# Design review: a nanobody against an Acuticoccus DUF427 domain-containing protein

Target, DUF427 domain-containing protein: MPNPAPGFRARPDHKVLVDSGPDAVTVRYGDAIVAASTAGLVVREDGYPARAYVPRDDVDVQLIPSEHTTYCPFKGRTVYFHVTVAGTRLADAAWSYPEPYDEMERIAGHVAFDDRFEIAIG

Starting nanobody, numbered sequentially along the chain: ELQLVESGGGLVQAGGSLTVSCAASGRPISDFNMGWSRQAPGKERELVAVIMRKGTTVYADTVKGRFTISRDNAKNTLYLQMNSLKPEDTAMYYCAAHSTLTTTPTYWGQGTQVTVSG

Structure prediction before any mutation:
Amino acid sequence: MPNPAPGFRARPDHKVLVDSGPDAVTVRYGDAIVAASTAGLVVREDGYPARAYVPRDDVDVQLIPSEHTTYCPFKGRTVYFHVTVAGTRLADAAWSYPEPYDEMERIAGHVAFDDRFEIAIG
Amino acid sequence: ELQLVESGGGLVQAGGSLTVSCAASGRPISDFNMGWSRQAPGKERELVAVIMRKGTTVYADTVKGRFTISRDNAKNTLYLQMNSLKPEDTAMYYCAAHSTLTTTPTYWGQGTQVTVSG
Repeated sequence: MPNPAPGFRARPDHKVLVDSGPDAVTVRYGDAIVAASTAGLVVREDGYPARAYVPRDDVDVQLIPSEHTTYCPFKGRTVYFHVTVAGTRLADAAWSYPEPYDEMERIAGHVAFDDRFEIAIG
Repeated sequence: ELQLVESGGGLVQAGGSLTVSCAASGRPISDFNMGWSRQAPGKERELVAVIMRKGTTVYADTVKGRFTISRDNAKNTLYLQMNSLKPEDTAMYYCAAHSTLTTTPTYWGQGTQVTVSG
């Protein structure tokens, strides 16, 4: 069943691209290594910094579902997670798009982390 | 309580190879995401290689294709095989055990010096 992003009807020139990224993505919080992947993706979108998405299976911290959600007319609806790492709970610190629009289908099953994490794209 | 002791460092010619080892005691290394970091004089310590608990390995760009991290859980030992060494690989190499699942701190070894001469 096609599920095209409605945002492109209003803004056909808006650029949102998914790259297979570099060979490696690591996500750290202090000394803790939260995720490490050779299958990460980089999303490049007009008006935003590049954002790394790592496969859920490559995340090595507790992700606690949050009631918080947001909507992107190009990607779909988010689910957010609280992240527990080294005994600290970081509210709404990670998110995913469980049912992304067709244009962003590659980020399904991937998790992004906010700027509280040190993210190296290598 | 985990203790980490690195060994195998030394002087090596550029283009040569060296294996450094990290013997662990007190807790199994299989409980941790294990890593090698290095610190050259005047520089910040940098993560060089990681082997995650589930086996995924990740390398810094500066060492990809030349270095291999591995572990032997039965011997409780972490290894770093370093090939095609360059003078810029000269550094103190540290073994680390990283935990994300508890309040357990990161454990660090004392380091082993690797010096690469041209």

All structures and binding outcomes here were predicted, not measured.

## 1. T103K and T104S

In the binder's CDR3, T103 grazed target G87, while T104 had no consistent partner. The two mutations yielded a binder predicted to grip far less firmly than the start. No reliable complex emerged to show which was responsible.

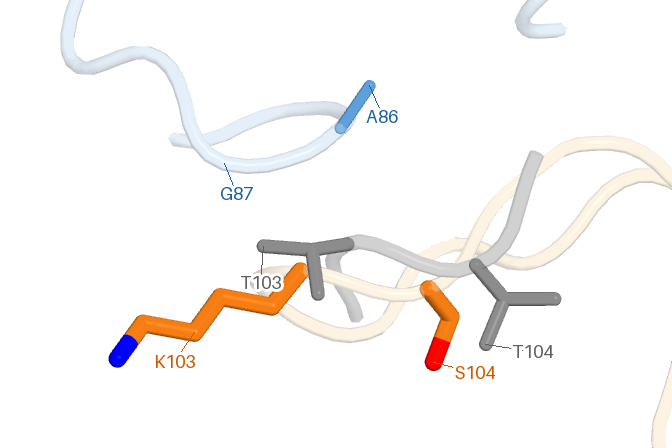
T103K and T104S, with old side chains in gray, new ones in orange and target A86 and G87 in blue. Each close-up shows one of several predicted models, with close polar atoms joined by dashes; the text counts only contacts that most of the models share.

## 2. S99N and T104S

T104S was next paired with a mutation of CDR3 S99, which brushed target A32. Predicted affinity improved, and both mutations were carried forward. N99 held no stable contact and S104 only skimmed target A86, suggesting an indirect effect on the loop. Elsewhere, binder L47, V58 and H98 gained packing against target I33, S37 and A32, respectively, although H98 lost its hydrogen bond to target D31.

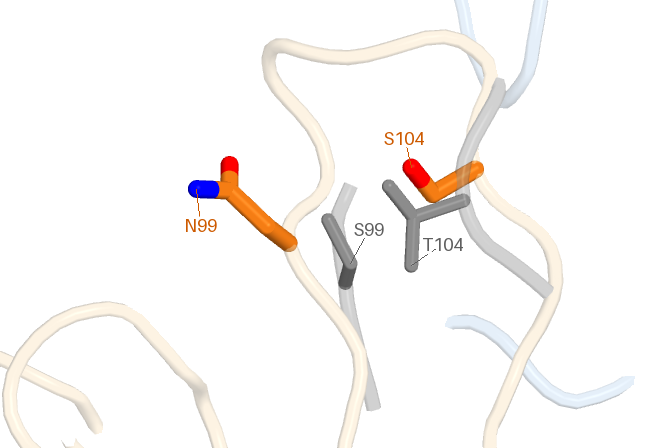
S99N and T104S, with no target residue near enough to draw.

## 3. H98S and L101D

In CDR3, H98 lay against target A32 and I33 and hydrogen-bonded to the I33 backbone, while L101 rested on target V61 and Q62. The predicted binding outlook was negative against the best design so far. S98 kept the hydrogen bond, but D101 sat near target D60. Trading hydrophobic packing for charge repulsion may have caused the loss.

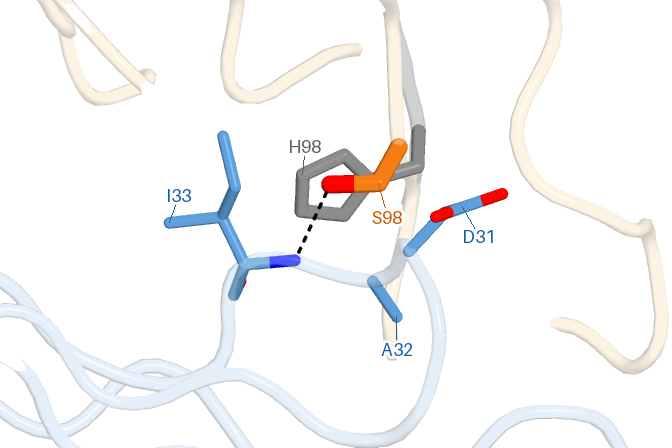
H98S beside target D31, A32 and I33.

## 4. H98Y and L101Q

The same binder residues, H98 on target A32 and I33 and L101 on target V61 and Q62, became tyrosine and glutamine. The variant showed a large predicted affinity loss. It could not be placed reliably, so crowding by the larger ring and loss of leucine's packing both remained possible causes.

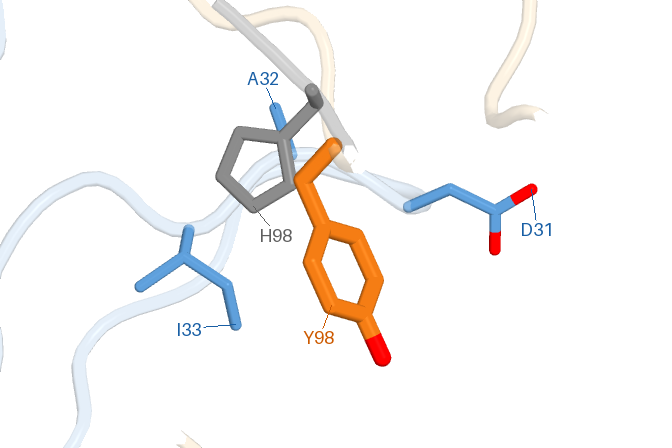
H98Y with target D31, A32 and I33.

## 5. H98Y and T103L

Tyrosine again replaced the histidine bonded to target I33, while leucine replaced CDR3 T103, which now lay against target A86 and G87. This binder was expected to hold far less firmly than the best design so far. Its binding mode was unresolved. The recurrence of H98Y cast suspicion on tyrosine without isolating it.

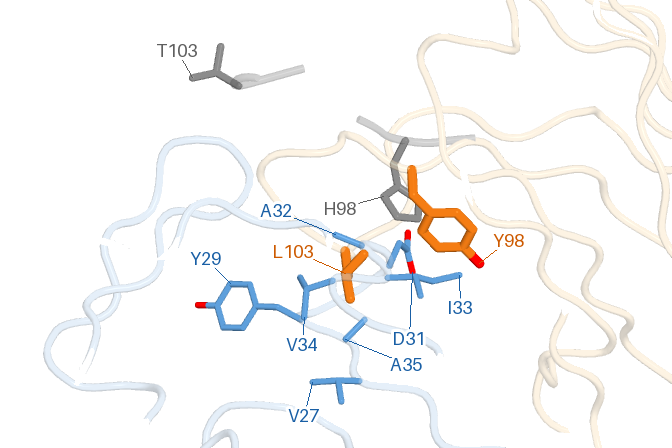
H98Y and T103L laid onto the earlier design's pose, near target V27, Y29 and D31 through A35.

## 6. Y59F and T100I

CDR2 Y59 lightly touched target A24, while CDR3 T100 contacted target V34 and V61 and hydrogen-bonded to the D60 backbone. Computed affinity declined sharply. F59 remained peripheral, and I100 touched target D60 without that bond. Binder N33 also lost its bond to target I33. Removing threonine's hydroxyl was a plausible cause, though Y59F could have contributed.

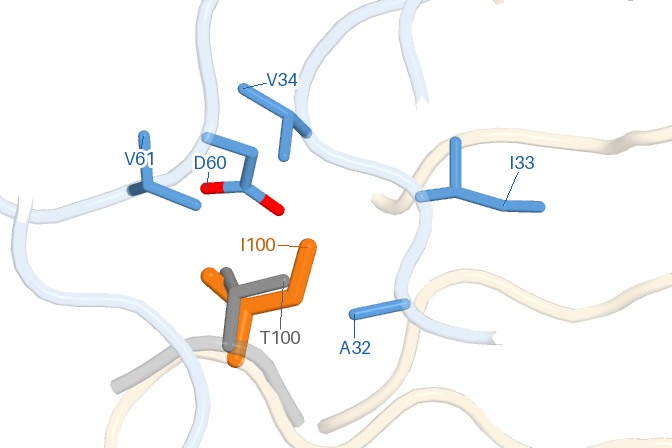
T100I among target A32, I33, V34, D60 and V61.

## 7. Y59L and H98L

Leucines replaced binder Y59, at the edge of target A24, and H98, against target A32 and I33. The modelled binding outlook was strongly negative. No dependable complex was obtained. A branched nonpolar side chain may have fitted poorly at 98, but the two effects could not be separated.

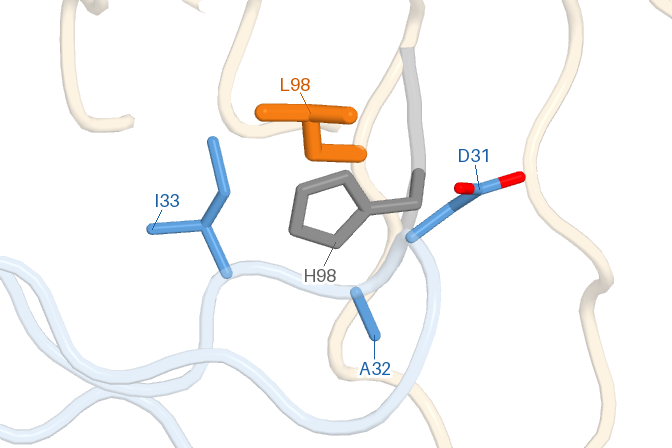
H98L overlaid on the earlier design's pose, beside target D31, A32 and I33.

## 8. H98S

Binder H98, which contacted target A32 and I33, was mutated alone. The variant brought a predicted affinity gain and became the best design so far. S98 preserved the A32 packing and the I33 backbone bond. Binder N33 gained packing on target I33, T106 bonded to the target's A32 backbone, and framework L47 shifted from target I33 to T26. The smaller residue probably let its neighbours settle against the target's strand. This result also implicated L101D in the loss in variant 3.

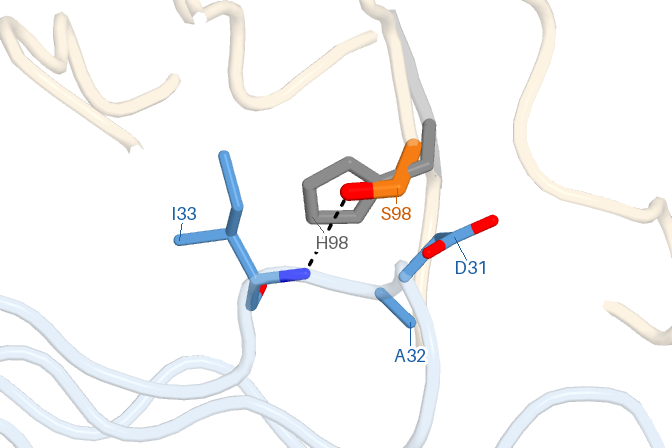
H98S next to target D31, A32 and I33.

## 9. T106R

CDR3 T106 rested on target D31 and hydrogen-bonded to the A32 backbone. Arginine yielded a binder predicted to grip far less firmly. No credible placement was found. Although its charge complemented target D31, arginine may have been too long for a site so near the backbone.

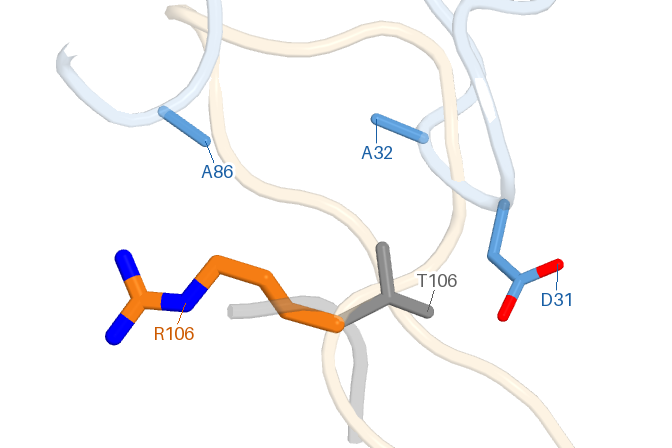
T106R laid onto the earlier design's pose, with target D31, A32 and A86.

## 10. T103M

Binder T103 made only glancing contact with target A86 and G87. With methionine, predicted affinity declined. M103 packed against target T84 and G87, but binder K54 lost its salt bridge to target D58, and binder T106 its bond to target A32. The added packing may have come at the expense of the fit elsewhere.

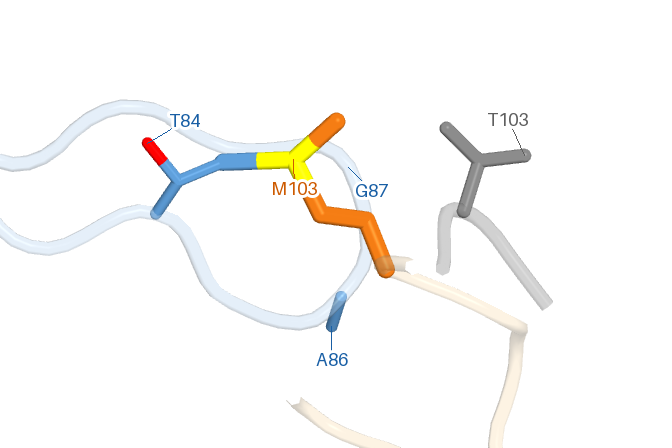
T103M near target T84, A86 and G87.

## 11. M34K and G35I

CDR1 M34 and G35 both grazed target I33. The computed binding outlook was strongly unfavorable. The variant had no well-defined position on the target. These positions usually help form a nanobody's folded body, so added charge or bulk may have disturbed the binder itself.

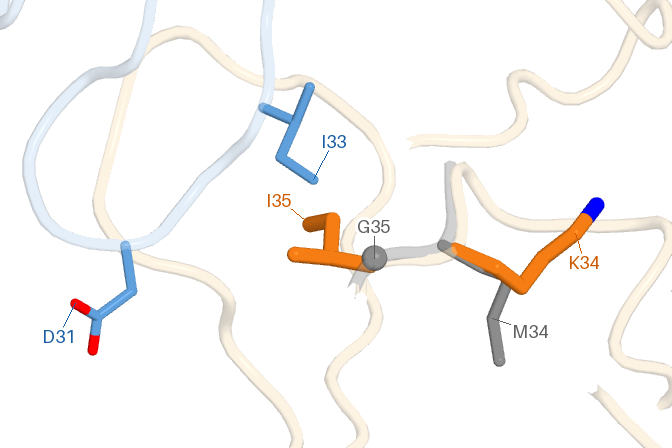
M34K and G35I overlaid on the earlier design's pose, with target D31 and I33.

## 12. T106W

Tryptophan replaced binder T106, the partner of target D31 and the A32 backbone. The result was a large predicted affinity loss. No trustworthy contacts could be read. Together with T106R, this suggested that the site had little room for bulk, whether charged or aromatic.

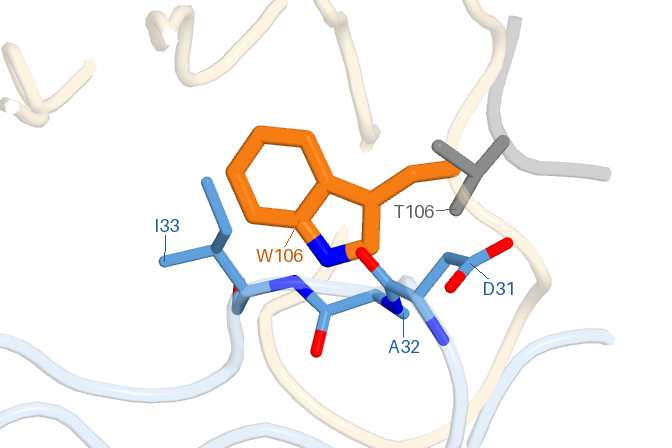
T106W laid onto the earlier design's pose, beside target D31, A32 and I33.

## 13. T103Y

Binder T103, loosely touching target A86 and G87, became tyrosine. This binder was expected to hold the target far less firmly. Its placement was uncertain, but a rigid ring may have been hard to accommodate beside that target loop.

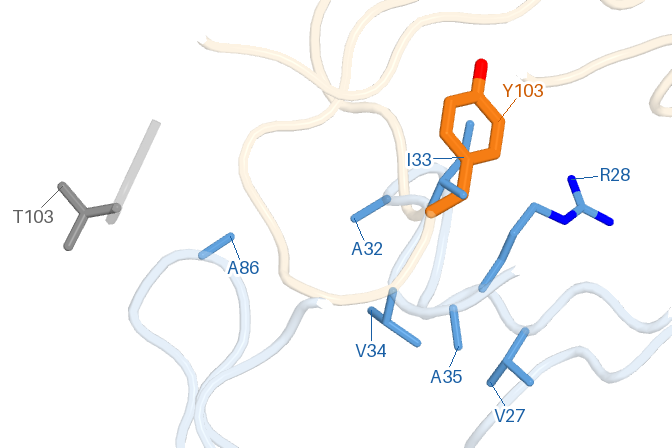
T103Y overlaid on the earlier design's pose, with target V27, R28, A32 through A35 and A86.

## 14. S98F

Binder S98 sat against target A32 and bonded to the I33 backbone. With phenylalanine, modelled affinity fell steeply. F98 lay on target D31 and I33 without the hydrogen bond, and binder N33, L47 and V58 lost packing on target I33, T26 and S37, respectively. Like the tyrosine and leucine variants, this fitted a preference for a small polar residue.

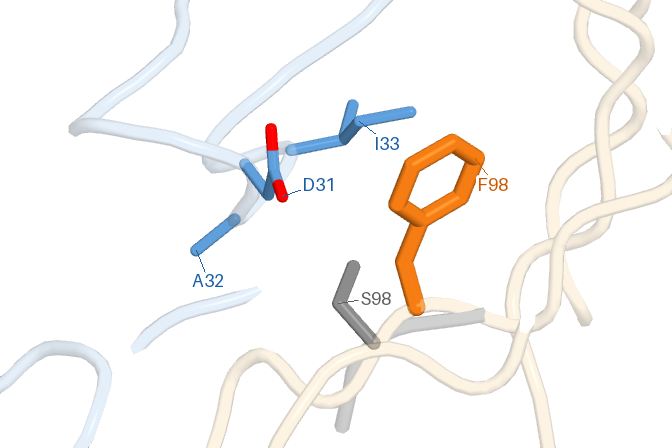
S98F against target D31, A32 and I33.

## 15. N33R

CDR1 N33 packed against target I33 and hydrogen-bonded to both its backbone and target D60. With arginine, the predicted binding outlook was strongly negative. No convincing complex formed in the model. Asparagine's short amide probably bridged the two target residues in a way that arginine could not.

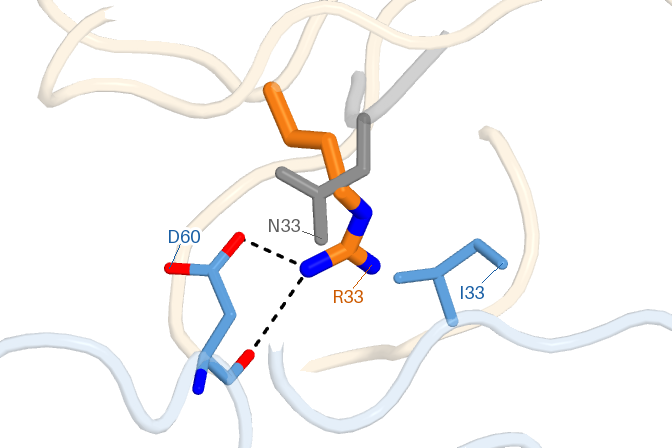
N33R with target I33 and D60.

## 16. T57I and T103K

CDR2 T57 skimmed target T38, and CDR3 T103 skimmed target A86 and G87. The variant gave a predicted affinity gain, and both mutations were kept. The new residues made the same faint contacts, while binder K54 lost its links to target D57 and D58, so the contacts did not explain the gain. T103K had also been part of the large loss in variant 1, suggesting that the surrounding sequence mattered.

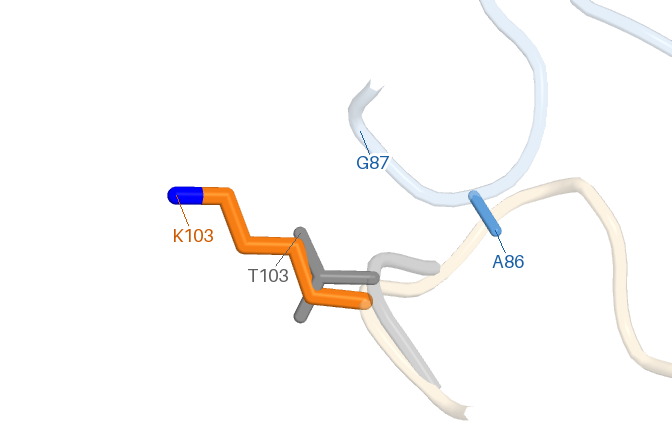
T103K beside target A86 and G87.

## 17. R53K and V58H

In CDR2, R53 formed a salt bridge with target D60, and V58 nestled against target T26, A36 and S37. The mutations yielded a binder predicted to grip far less firmly than the best design so far. Its interface could not be resolved. Lysine kept the charge but may have lacked arginine's reach, or histidine may have crowded valine's site.

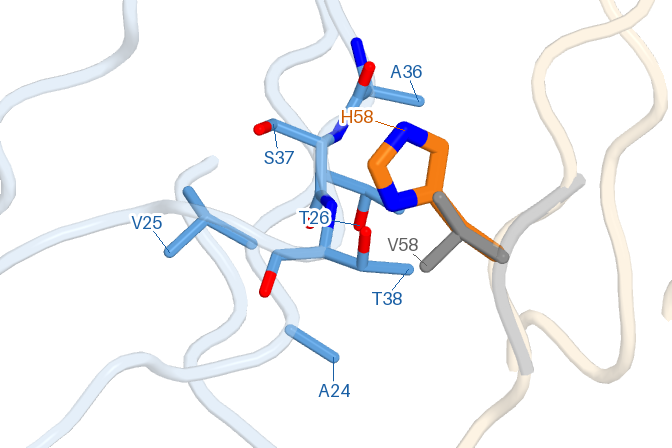
V58H laid onto the earlier design's pose, among target A24 through T26 and A36 through T38.

## 18. N33E and R53I

Binder N33 and R53 both engaged target D60, and N33 also held target I33. Predicted affinity dropped sharply. There was no reliable complex to inspect, but removing a salt bridge while placing an acid near target D60 plausibly turned attraction into repulsion.

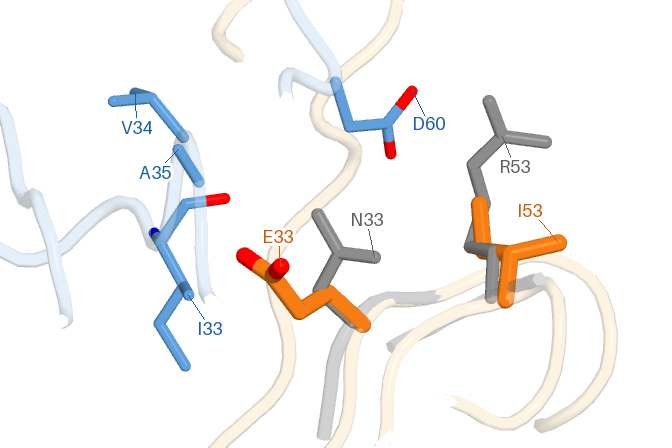
N33E and R53I overlaid on the earlier design's pose, with target I33, V34, A35 and D60.

## 19. N99L

CDR3 N99 made only marginal contact with target A86. With leucine, the computed binding outlook was strongly negative. The variant found no definite placement, and so slight a contact could not account for the loss. A polar residue here may have supported the loop's shape.

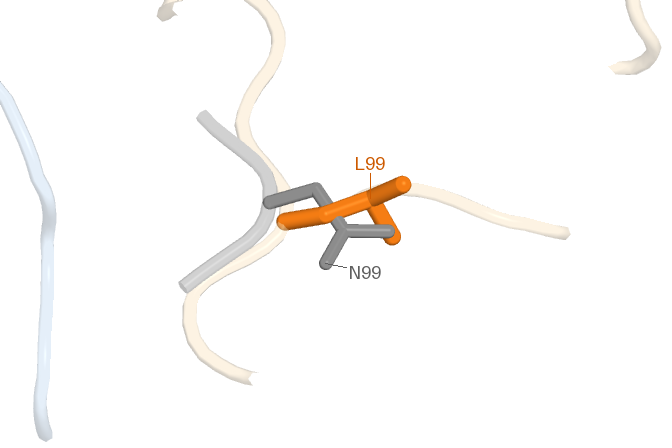
N99L, with no target residue close enough to show.

## The best design and what the predictions favor

Variant 16 was the best overall, carrying T57I, H98S, S99N, T103K and T104S. It was predicted to bind far better than the start, with a confidently modelled interface.

Final sequence: ELQLVESGGGLVQAGGSLTVSCAASGRPISDFNMGWSRQAPGKERELVAVIMRKGTIVYADTVKGRFTISRDNAKNTLYLQMNSLKPEDTAMYYCAASNTLTKSPTYWGQGTQVTVSG

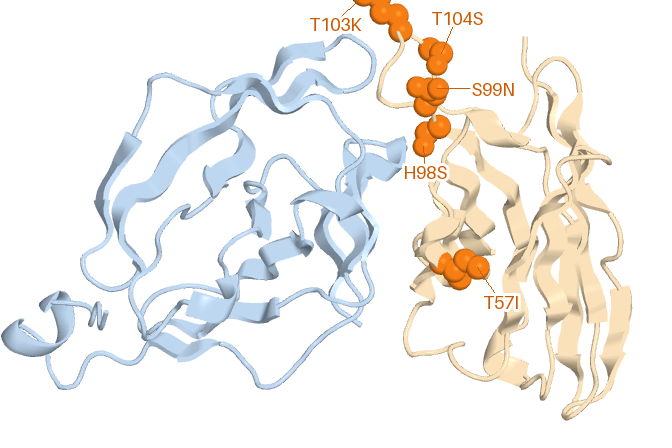
The final complex, with the target in pale blue, the binder in pale orange and side chains that differ from the start as orange spheres.

The predictions favor a close fit along target D31 through S37. Short polar side chains at binder N33, S98 and T106 suit hydrogen bonding to the target's A32 and I33 backbone. Aliphatic L47, V50, M52 and V58 cover target T26, I33 and A35 through S37, and framework W108 meets target D31. Of these last five binder positions, only V58 was varied.

Around target D60, they favor a hydrogen-bond donor at binder 33, arginine at 53, threonine at 100 and a hydrophobic residue at 101 against target V61, although the evidence for the last three came from paired mutations. N99 with S104, and I57 with K103, are best retained as pairs despite their scant contacts.

The predictions argue against acids near target D60, bulky replacements at binder 33, 98 or 106, leucine at 99, methionine or tyrosine at 103, and the combined M34K and G35I mutations. They favor keeping the hydrogen bonds to the target's backbone over adding larger side chains for extra packing.